Changing a nanobody against a fungal serine hydrolase domain

The target is a serine hydrolase domain-containing protein from Dikarya: MRNAPHSSSRPWWILDSYLEHDMKASDRWDDVVKWWSDELSQNQYDGIIGLSQGSAMTALLISMLNHPERVPSFHPQKTQPIKFAILCSGFISNYEPHKQIYGIPESLPTLHTVDMNDYVVPAQRTFDLQKLCNNSRMVRHNEGHSIPIRSDWPDLMKDFIVEACQLTGQ

The starting nanobody, numbered sequentially along the chain like the target: QVQLQESGGGLVQAGGSLRLSCAASAAIFRGFTMGWYRQAPGKERAAAAAASPGGRTYAADSVKGRFTISRDNAKNTVYLQMNSLKPEDTAVYYCAAINIDRLPLDYWGQGTQVTVSS

Co-folded model of the target and the binder:
């Protein structure tokens, strides 16, 4: 089983801070789409774990895999066996080109994590992302704007992954 | 081009106080969570305190009751009042501005050194 890279704080569609000036909103997104097309032509993933912008990107990536016609420049050459997503402190992107992309597969298991006191991503934004995910669970934590790792969190995530892979015939 | 400028760092005796300031450009203050992050030698950068656009504040457990964050929206400036300083508060303190609906999502200052001697 291959897992997607774990994103603990790596931004996916970073506006380079050196390019704060009038960079068009789409300039960086086109590069992100090309990067993922190349990555998914080289590798296959069973699931993805994201944090913050990484979770938002994960939701977009899964949506593009489900509806590639919505992003004409997205051309991955390999079928992806995505069986789950874990979306920590996630949100729906308000960037205009992203709005027409969303379409999470109805059966895809998603685990959402939220800290009700998250000072970067208001918790309601994570609940709103969960609403796009028909087969979802939400679990609360107190570890702030982070992927939760204390106590039984690693076991909880492992159990979720194992369950998700068994249900999809893995 | 500097968009967040920290000031107010320095050397202080344990038990002392410092006030950090972070002046933001007008474009990256309104609607942003303003925060202070710190990085001690050999450690990862961690949030110390933050203030949302609506005025709610956060402080890490290690600094609660000692550090107070405040925003001056008229001056596009955020402050960190640090009282009862301890040697373990020694770190580079970074100002950050974060808005998940903007591109870029976050902006960071250059950092200001705070050193607390025993």
């Amino acid at each position: 089983m291959r897992n997607a890279p774990h994103s603990s704080s790596r931004p996916w569609w970073i506006l380079d801070s050196y390019l704060e000036h009038d960079m068009k909103a789409s300039d960086r997104w086109d590069d992100v789409v090309k990067w993922w097309s190349d990555e998914l032509s080289q590798n296959q993933y069973d699931g993805i774990i994201g944090l913050s912008q990484g979770s938002a990107m994960t939701a977009l990536l899964i949506s593009m895999l489900n509806h590639p016609e919505r992003v004409p420049s997205f051309h991955p050459q390999k079928t992806q066996p995505i069986k789950f997503a874990i979306l920590c402190s996630g949100f729906i992107s308000n960037y205009e080109p992203h709005k027409q992309i969303y379409g999470i597969p109805e059966s895809l298991p998603t685990l959402h994590t939220v800290d009700m006191n998250d000072y970067v991503v208001p918790a309601q934004r994570t609940f709103d992302l969960q609403k796009l995910c028909n087969n979802s669970r939400m679990v609360r934590h107190n570890e702030g704007h982070s992927i939760p790792i204390r106590s039984d969190w690693p076991d909880l995530m492992k159990d979720f992954i194992v369950e998700a892979c068994q249900l999809t015939g893995q | 081009q500097v968009q967040l400028q920290e000031s107010g760092g320095g050397l202080v005796q344990a038990g002392g106080s410092l006030r950090l300031s972070c002046a933001a450009s007008a474009a990256i203050f309104r609607g942003f969570t303003m925060g202070w992050y710190r990085q001690a030698p050999g450690k990862e950068r961690a949030a110390a305190a933050a203030a949302s656009p609506g005025g709610r504040t956060y402080a890490a457990d290690s600094v609660k009751g000692r550090f107070t964050i405040s925003r001056d929206n008229a001056k596009n400036t955020v402050y960190l009042q640090m009282n009862s300083l301890k040697p373990e508060d020694t770190a580079v303190y970074y100002c950050a501005a974060i808005n998940i609906d903007r591109l870029p999502l976050d902006y960071w200052g250059q950092g200001t050194q705070v050193t607390v001697s025993s």

All structures and binding outcomes here are computational predictions, and none has been measured.

1. Q: I100K changes the binder's CDR3, where I100 packs against target F91 and V121. Is the variant predicted to bind more strongly or more weakly than the starting design? A: Far more weakly, with no reliable binding pose. Lysine brings a charge to a greasy patch, where shedding its water is probably costly. The start remains the working design.

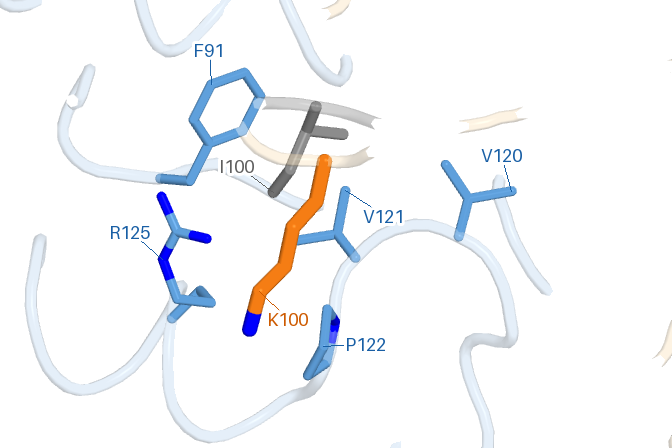
I100K overlaid on the earlier pose near F91 and V121, with the old side chain gray, the new one orange and target residues blue. Dashes in these pictures mark polar contacts in a single prediction; only those that persist from model to model count as bonds in the text.

2. Q: Binder L105, also in CDR3, rests against Q53 in a target helix. What's the predicted verdict on L105K? A: Strongly unfavorable, so it is dropped. No convincing complex forms. Although glutamine is polar, this spot may need leucine's nonpolar bulk more than a flexible, charged chain.

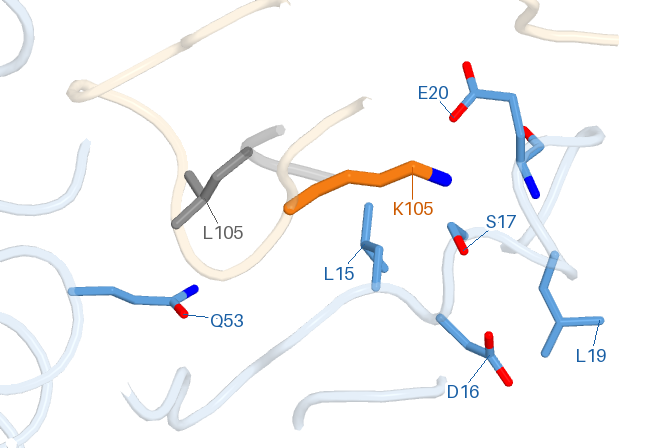
L105K overlaid on the earlier pose near target L19, E20 and Q53.

3. Q: L103G removes the CDR3 side chain that touches target A25. Does the variant retain less predicted affinity than the working design? A: Yes, far less, and its placement is uncertain. Glycine offers no side chain for packing and may also loosen the loop. L103 stays.

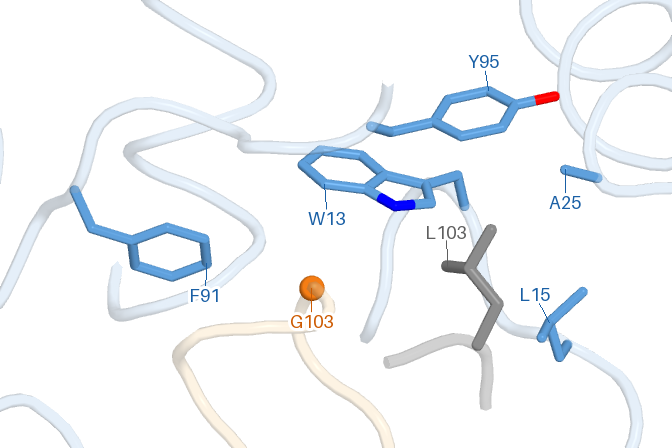
L103G overlaid on the earlier pose near target L15, A25 and Y95.

4. Q: I100Y puts an aromatic ring where the binder's isoleucine meets target F91 and V121. Is the predicted binding stronger or weaker? A: Much weaker, without a dependable pose, so it is set aside. Tyrosine could in principle stack with phenylalanine, but it is probably too large for this space.

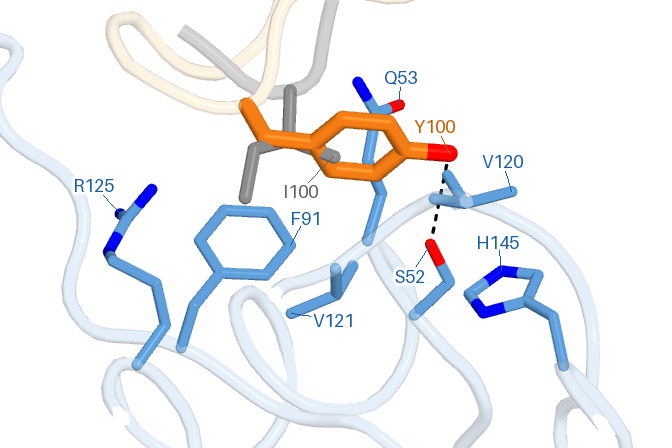
I100Y with target Q53, F91, V121 and H145.

5. Q: In CDR3, binder D101 packs against and hydrogen-bonds to target N94, and forms a salt bridge with target R125. What's the computed verdict on D101G? A: Very unfavorable, and it is discarded. The nanobody finds no clear seat. Glycine lacks the carboxylate behind those polar interactions, which likely help anchor the loop.

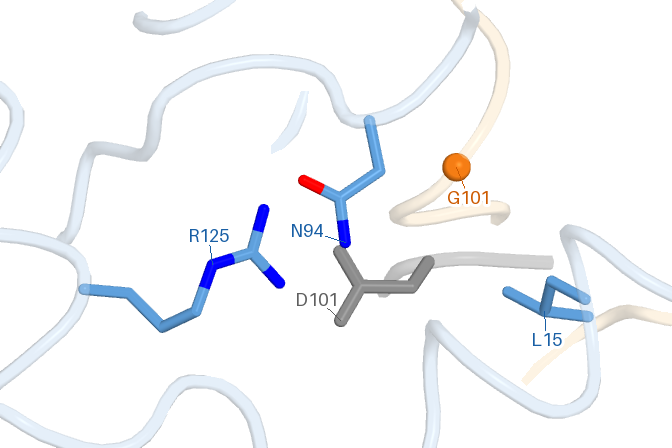
D101G with target L15, N94 and R125.

6. Q: D101Q offers target N94 and R125 an amide in place of the binder's aspartate. Does it retain less predicted affinity? A: Yes, much less, again with no trustworthy pose. Glutamine can hydrogen-bond, but it is longer and neutral, suggesting that aspartate's charge, reach or both matter. D101 stays.

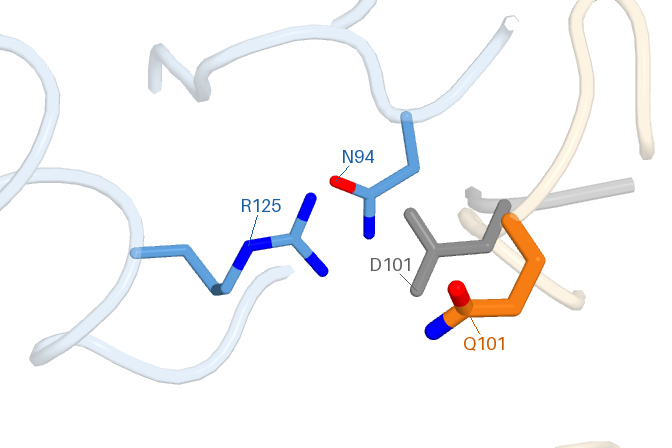
D101Q overlaid on the earlier pose beside target N94 and R125.

7. Q: G31F+T33S+N99D alters CDR1 and CDR3. Binder T33 packs on target Y119 and hydrogen-bonds to its backbone, while G31 and N99 have no consistent target contact. Is the variant a stronger or weaker binder in the model? A: Far weaker, and the set is rejected. There is no reliable pose to inspect, and no single change can be blamed. Even residues without contacts can shape a loop.

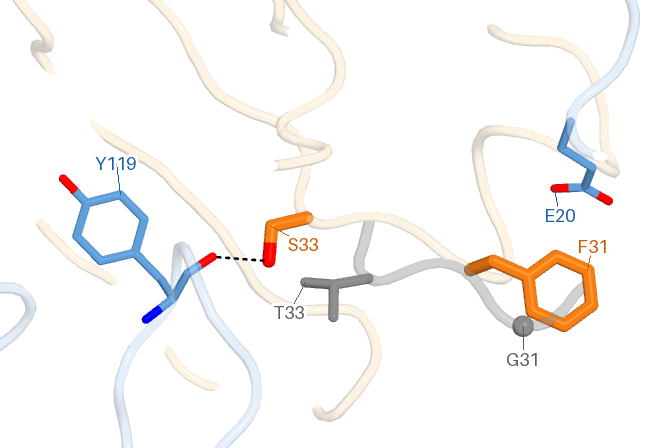
T33S and G31F with target E20 and Y119.

8. Q: I100M keeps the binder's contact with target F91 and V121 in nonpolar hands. What's the predicted verdict? A: Strongly unfavorable, with no settled pose, so the working design is unchanged. Methionine is longer and more flexible than isoleucine, so being hydrophobic seems insufficient without a suitable shape.

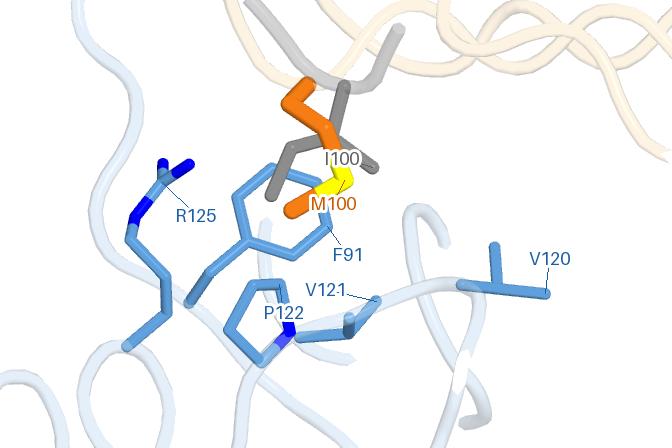
I100M with target F91, V120, V121 and R125.

9. Q: I100V trims one carbon from the binder side chain facing target F91 and V121. Does it retain less predicted affinity? A: No, it holds more, and becomes the working design. V100 keeps that packing and adds a backbone hydrogen bond to target Q53. The pose shifts: binder R56 gains a hydrogen bond to target N117, while binder I98 and L103 leave target V120 and A25, respectively. The smaller side chain may let the loop settle more comfortably.

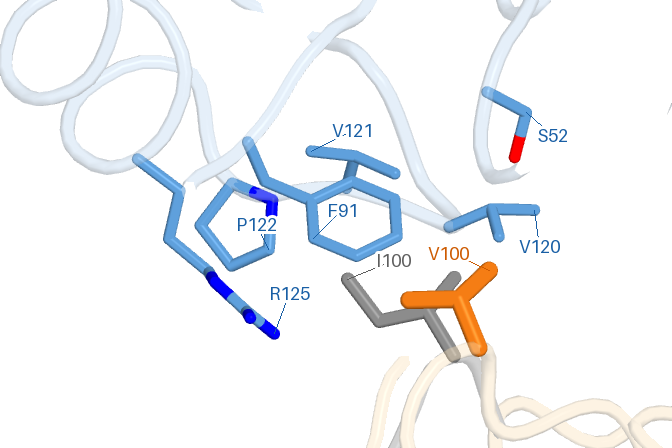
I100V with target S52, F91, V120 and V121.

10. Q: F29I+V100K+P104G replaces binder V100, which touches target F91, V121 and Q53, along with F29 in CDR1 and P104 in CDR3, neither now in steady contact. Is the predicted binding stronger or weaker? A: Far weaker, with no credible pose, and none of it is kept. Lysine at 100 is a likely contributor given step 1, though the other changes are not separated from it.

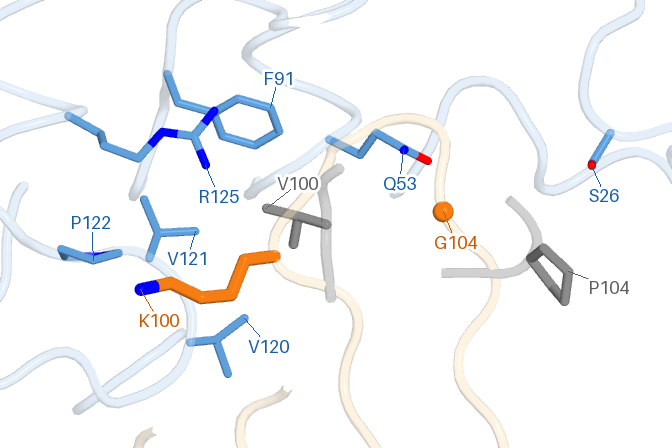
V100K and P104G overlaid on the earlier pose near target S26, Q53, F91 and V121.

11. Q: V100T+R102I+L105I changes CDR3 residues that all meet target Q53: V100 bonds to it through the backbone, R102 grazes it and L105 packs against it. What's the computed verdict? A: Very unfavorable, so the set is dropped. The complex is too uncertain to read. Threonine puts a hydroxyl where valine meets target F91 and V121, which might be costly, but either isoleucine could also be responsible.

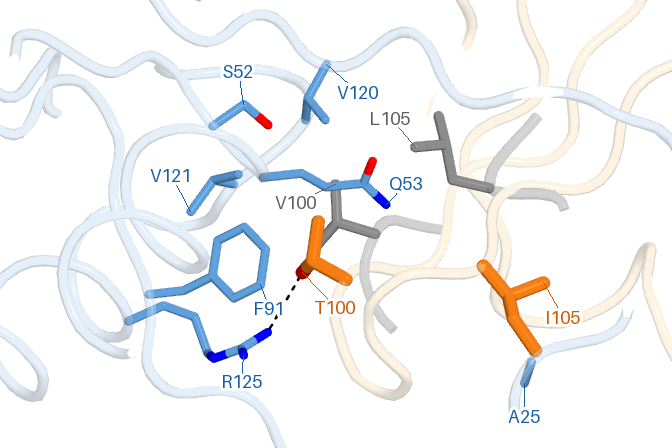
V100T and L105I with target A25, Q53, F91 and V121.

12. Q: T33S+V100I+P104G changes the binder's T33 at target Y119, its V100 at target F91, V121 and Q53, and its noncontacting P104. Does the variant retain less predicted affinity? A: Yes, far less, and it is discarded. In a shifted pose, S33 keeps the hydrogen bond to Y119, I100 adds target V120 but loses the Q53 bond, and G104 brushes target I14. Binder R102 gains target Y18, but binder R56 and L105 lose their bond to N117 and packing on Q53, respectively. Undoing step 9 plausibly contributes, as might losing proline's stiffness.

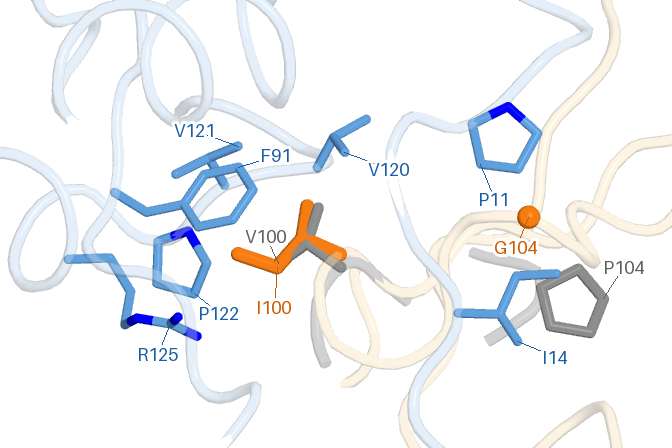
V100I and P104G near target I14, F91 and V121, with the old binder overlaid on the new pose.

13. Q: V100L lengthens the binder side chain at target F91 and V121. Is the variant predicted to be stronger or weaker? A: Weaker, so valine stays. L100 keeps that packing and reaches target R125, but loses the Q53 bond. The binder shifts, bringing its L103 against target Y18, W29 and Y95, while its T33 leaves Y119 and its R56 loses the N117 bond. The extra bulk seems to displace useful contacts elsewhere.

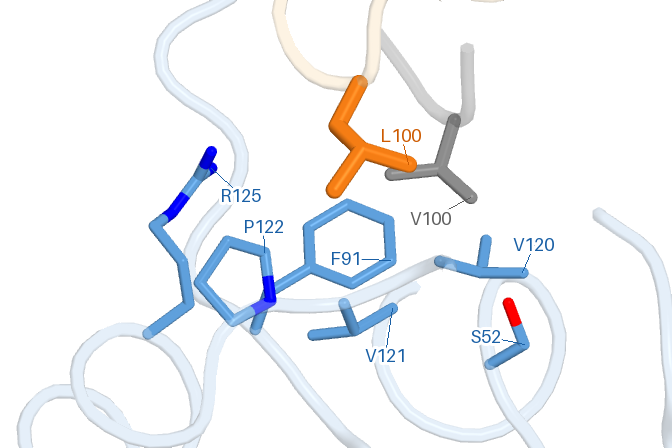
V100L with target F91, V121 and R125.

14. Q: T33S alone removes a methyl group from the CDR1 residue that packs on target Y119 and bonds to its backbone. What's the predicted verdict? A: Favorable, and it joins the working design. S33 keeps the hydrogen bond and packs on target V120 instead, while binder S52 now meets Y119. Serine preserves the hydroxyl and may ease the fit. Its presence in steps 7 and 12 shows how a helpful change can be hidden by its companions.

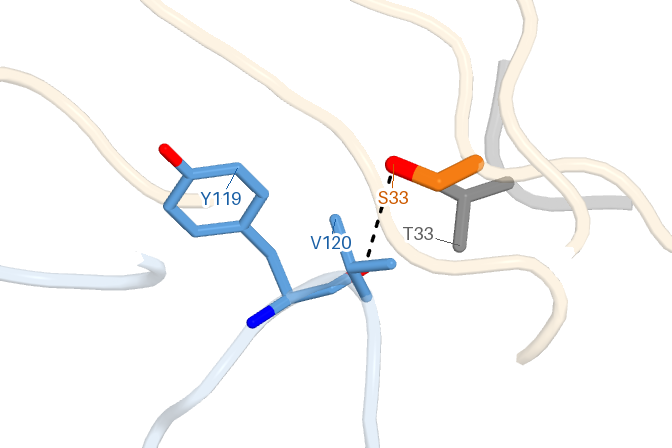
T33S with target Y119 and V120.

15. Q: In CDR2, binder Y58 lies against target Y119 and G144. Does Y58F retain less predicted affinity? A: Yes, it retains less, and is not adopted. The pose shifts, yet F58 touches the same residues, so the contacts do not explain the cost of removing the hydroxyl.

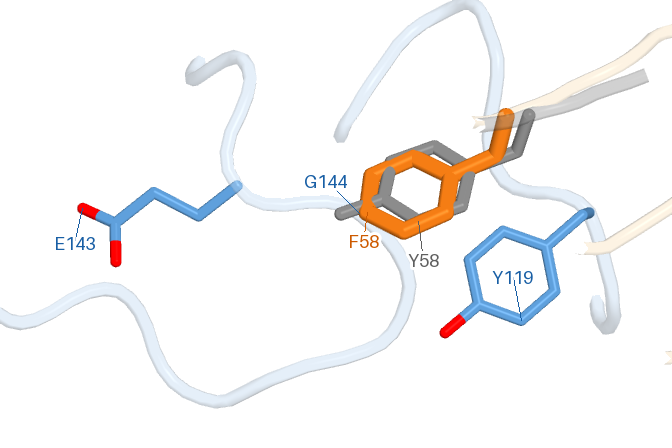
Y58F with target Y119, E143 and G144.

16. Q: R56L+Y58F+L103I spans CDR2 and CDR3. Binder R56 now packs on target N117 and hydrogen-bonds to the backbone of target M116, Y58 meets target Y119 and G144, and L103 touches target D27. Is the predicted binding stronger or weaker? A: Stronger, and all three changes are kept. L56 retains the N117 packing without the hydrogen bond, F58 keeps its partners, and I103 moves to target Y18, whose ring may suit a nonpolar side chain better than aspartate does. Y58F was unfavorable alone, so its companions presumably offset it or alter its setting, but neither can be credited individually.

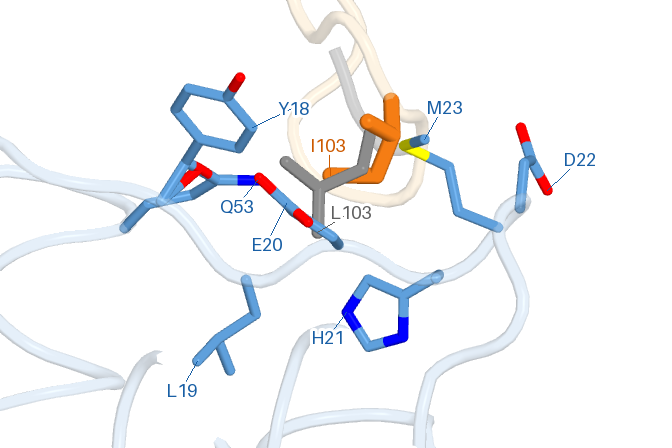
L103I with target Y18, E20, M23 and Q53.

The best design overall carries T33S+R56L+Y58F+I100V+L103I and is predicted to bind far better than the start, with moderate confidence in its interface.

Its sequence is: QVQLQESGGGLVQAGGSLRLSCAASAAIFRGFSMGWYRQAPGKERAAAAAASPGGLTFAADSVKGRFTISRDNAKNTVYLQMNSLKPEDTAVYYCAAINVDRIPLDYWGQGTQVTVSS

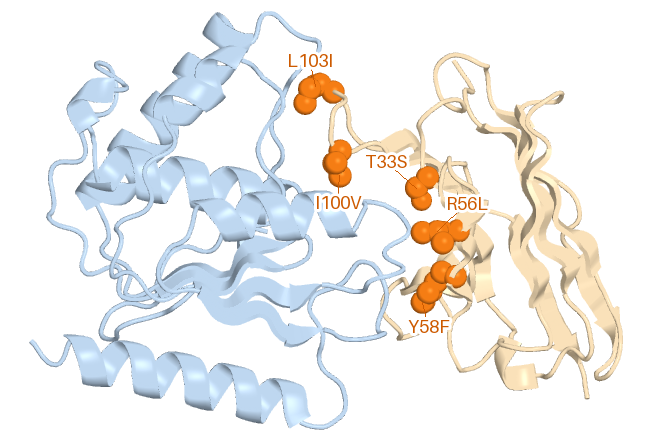
The final complex, with the target pale blue, the binder pale orange and side chains that differ from the start as orange spheres.

So what does this target want? In CDR3, the predictions favor a small, branched, nonpolar valine at binder position 100, against target F91 and V121, with its backbone bonding to Q53. They favor aspartate at 101 for target N94 and R125, leucine at 105 against Q53, and a nonpolar side chain at 103, here isoleucine against Y18.

The other main contact area is target Y119 and V120. There the predictions favor serine at binder position 33, bonding to the Y119 backbone, with binder A50, S52 and an aromatic ring at 58 around that tyrosine and I98 against V120. Leucine at 56, against target N117, and phenylalanine at 58 are supported only in combination with L103I.

The predictions argue against charge or extra bulk at 100, glycine or glutamine at 101, glycine at 103, lysine at 105, and Y58F on its own.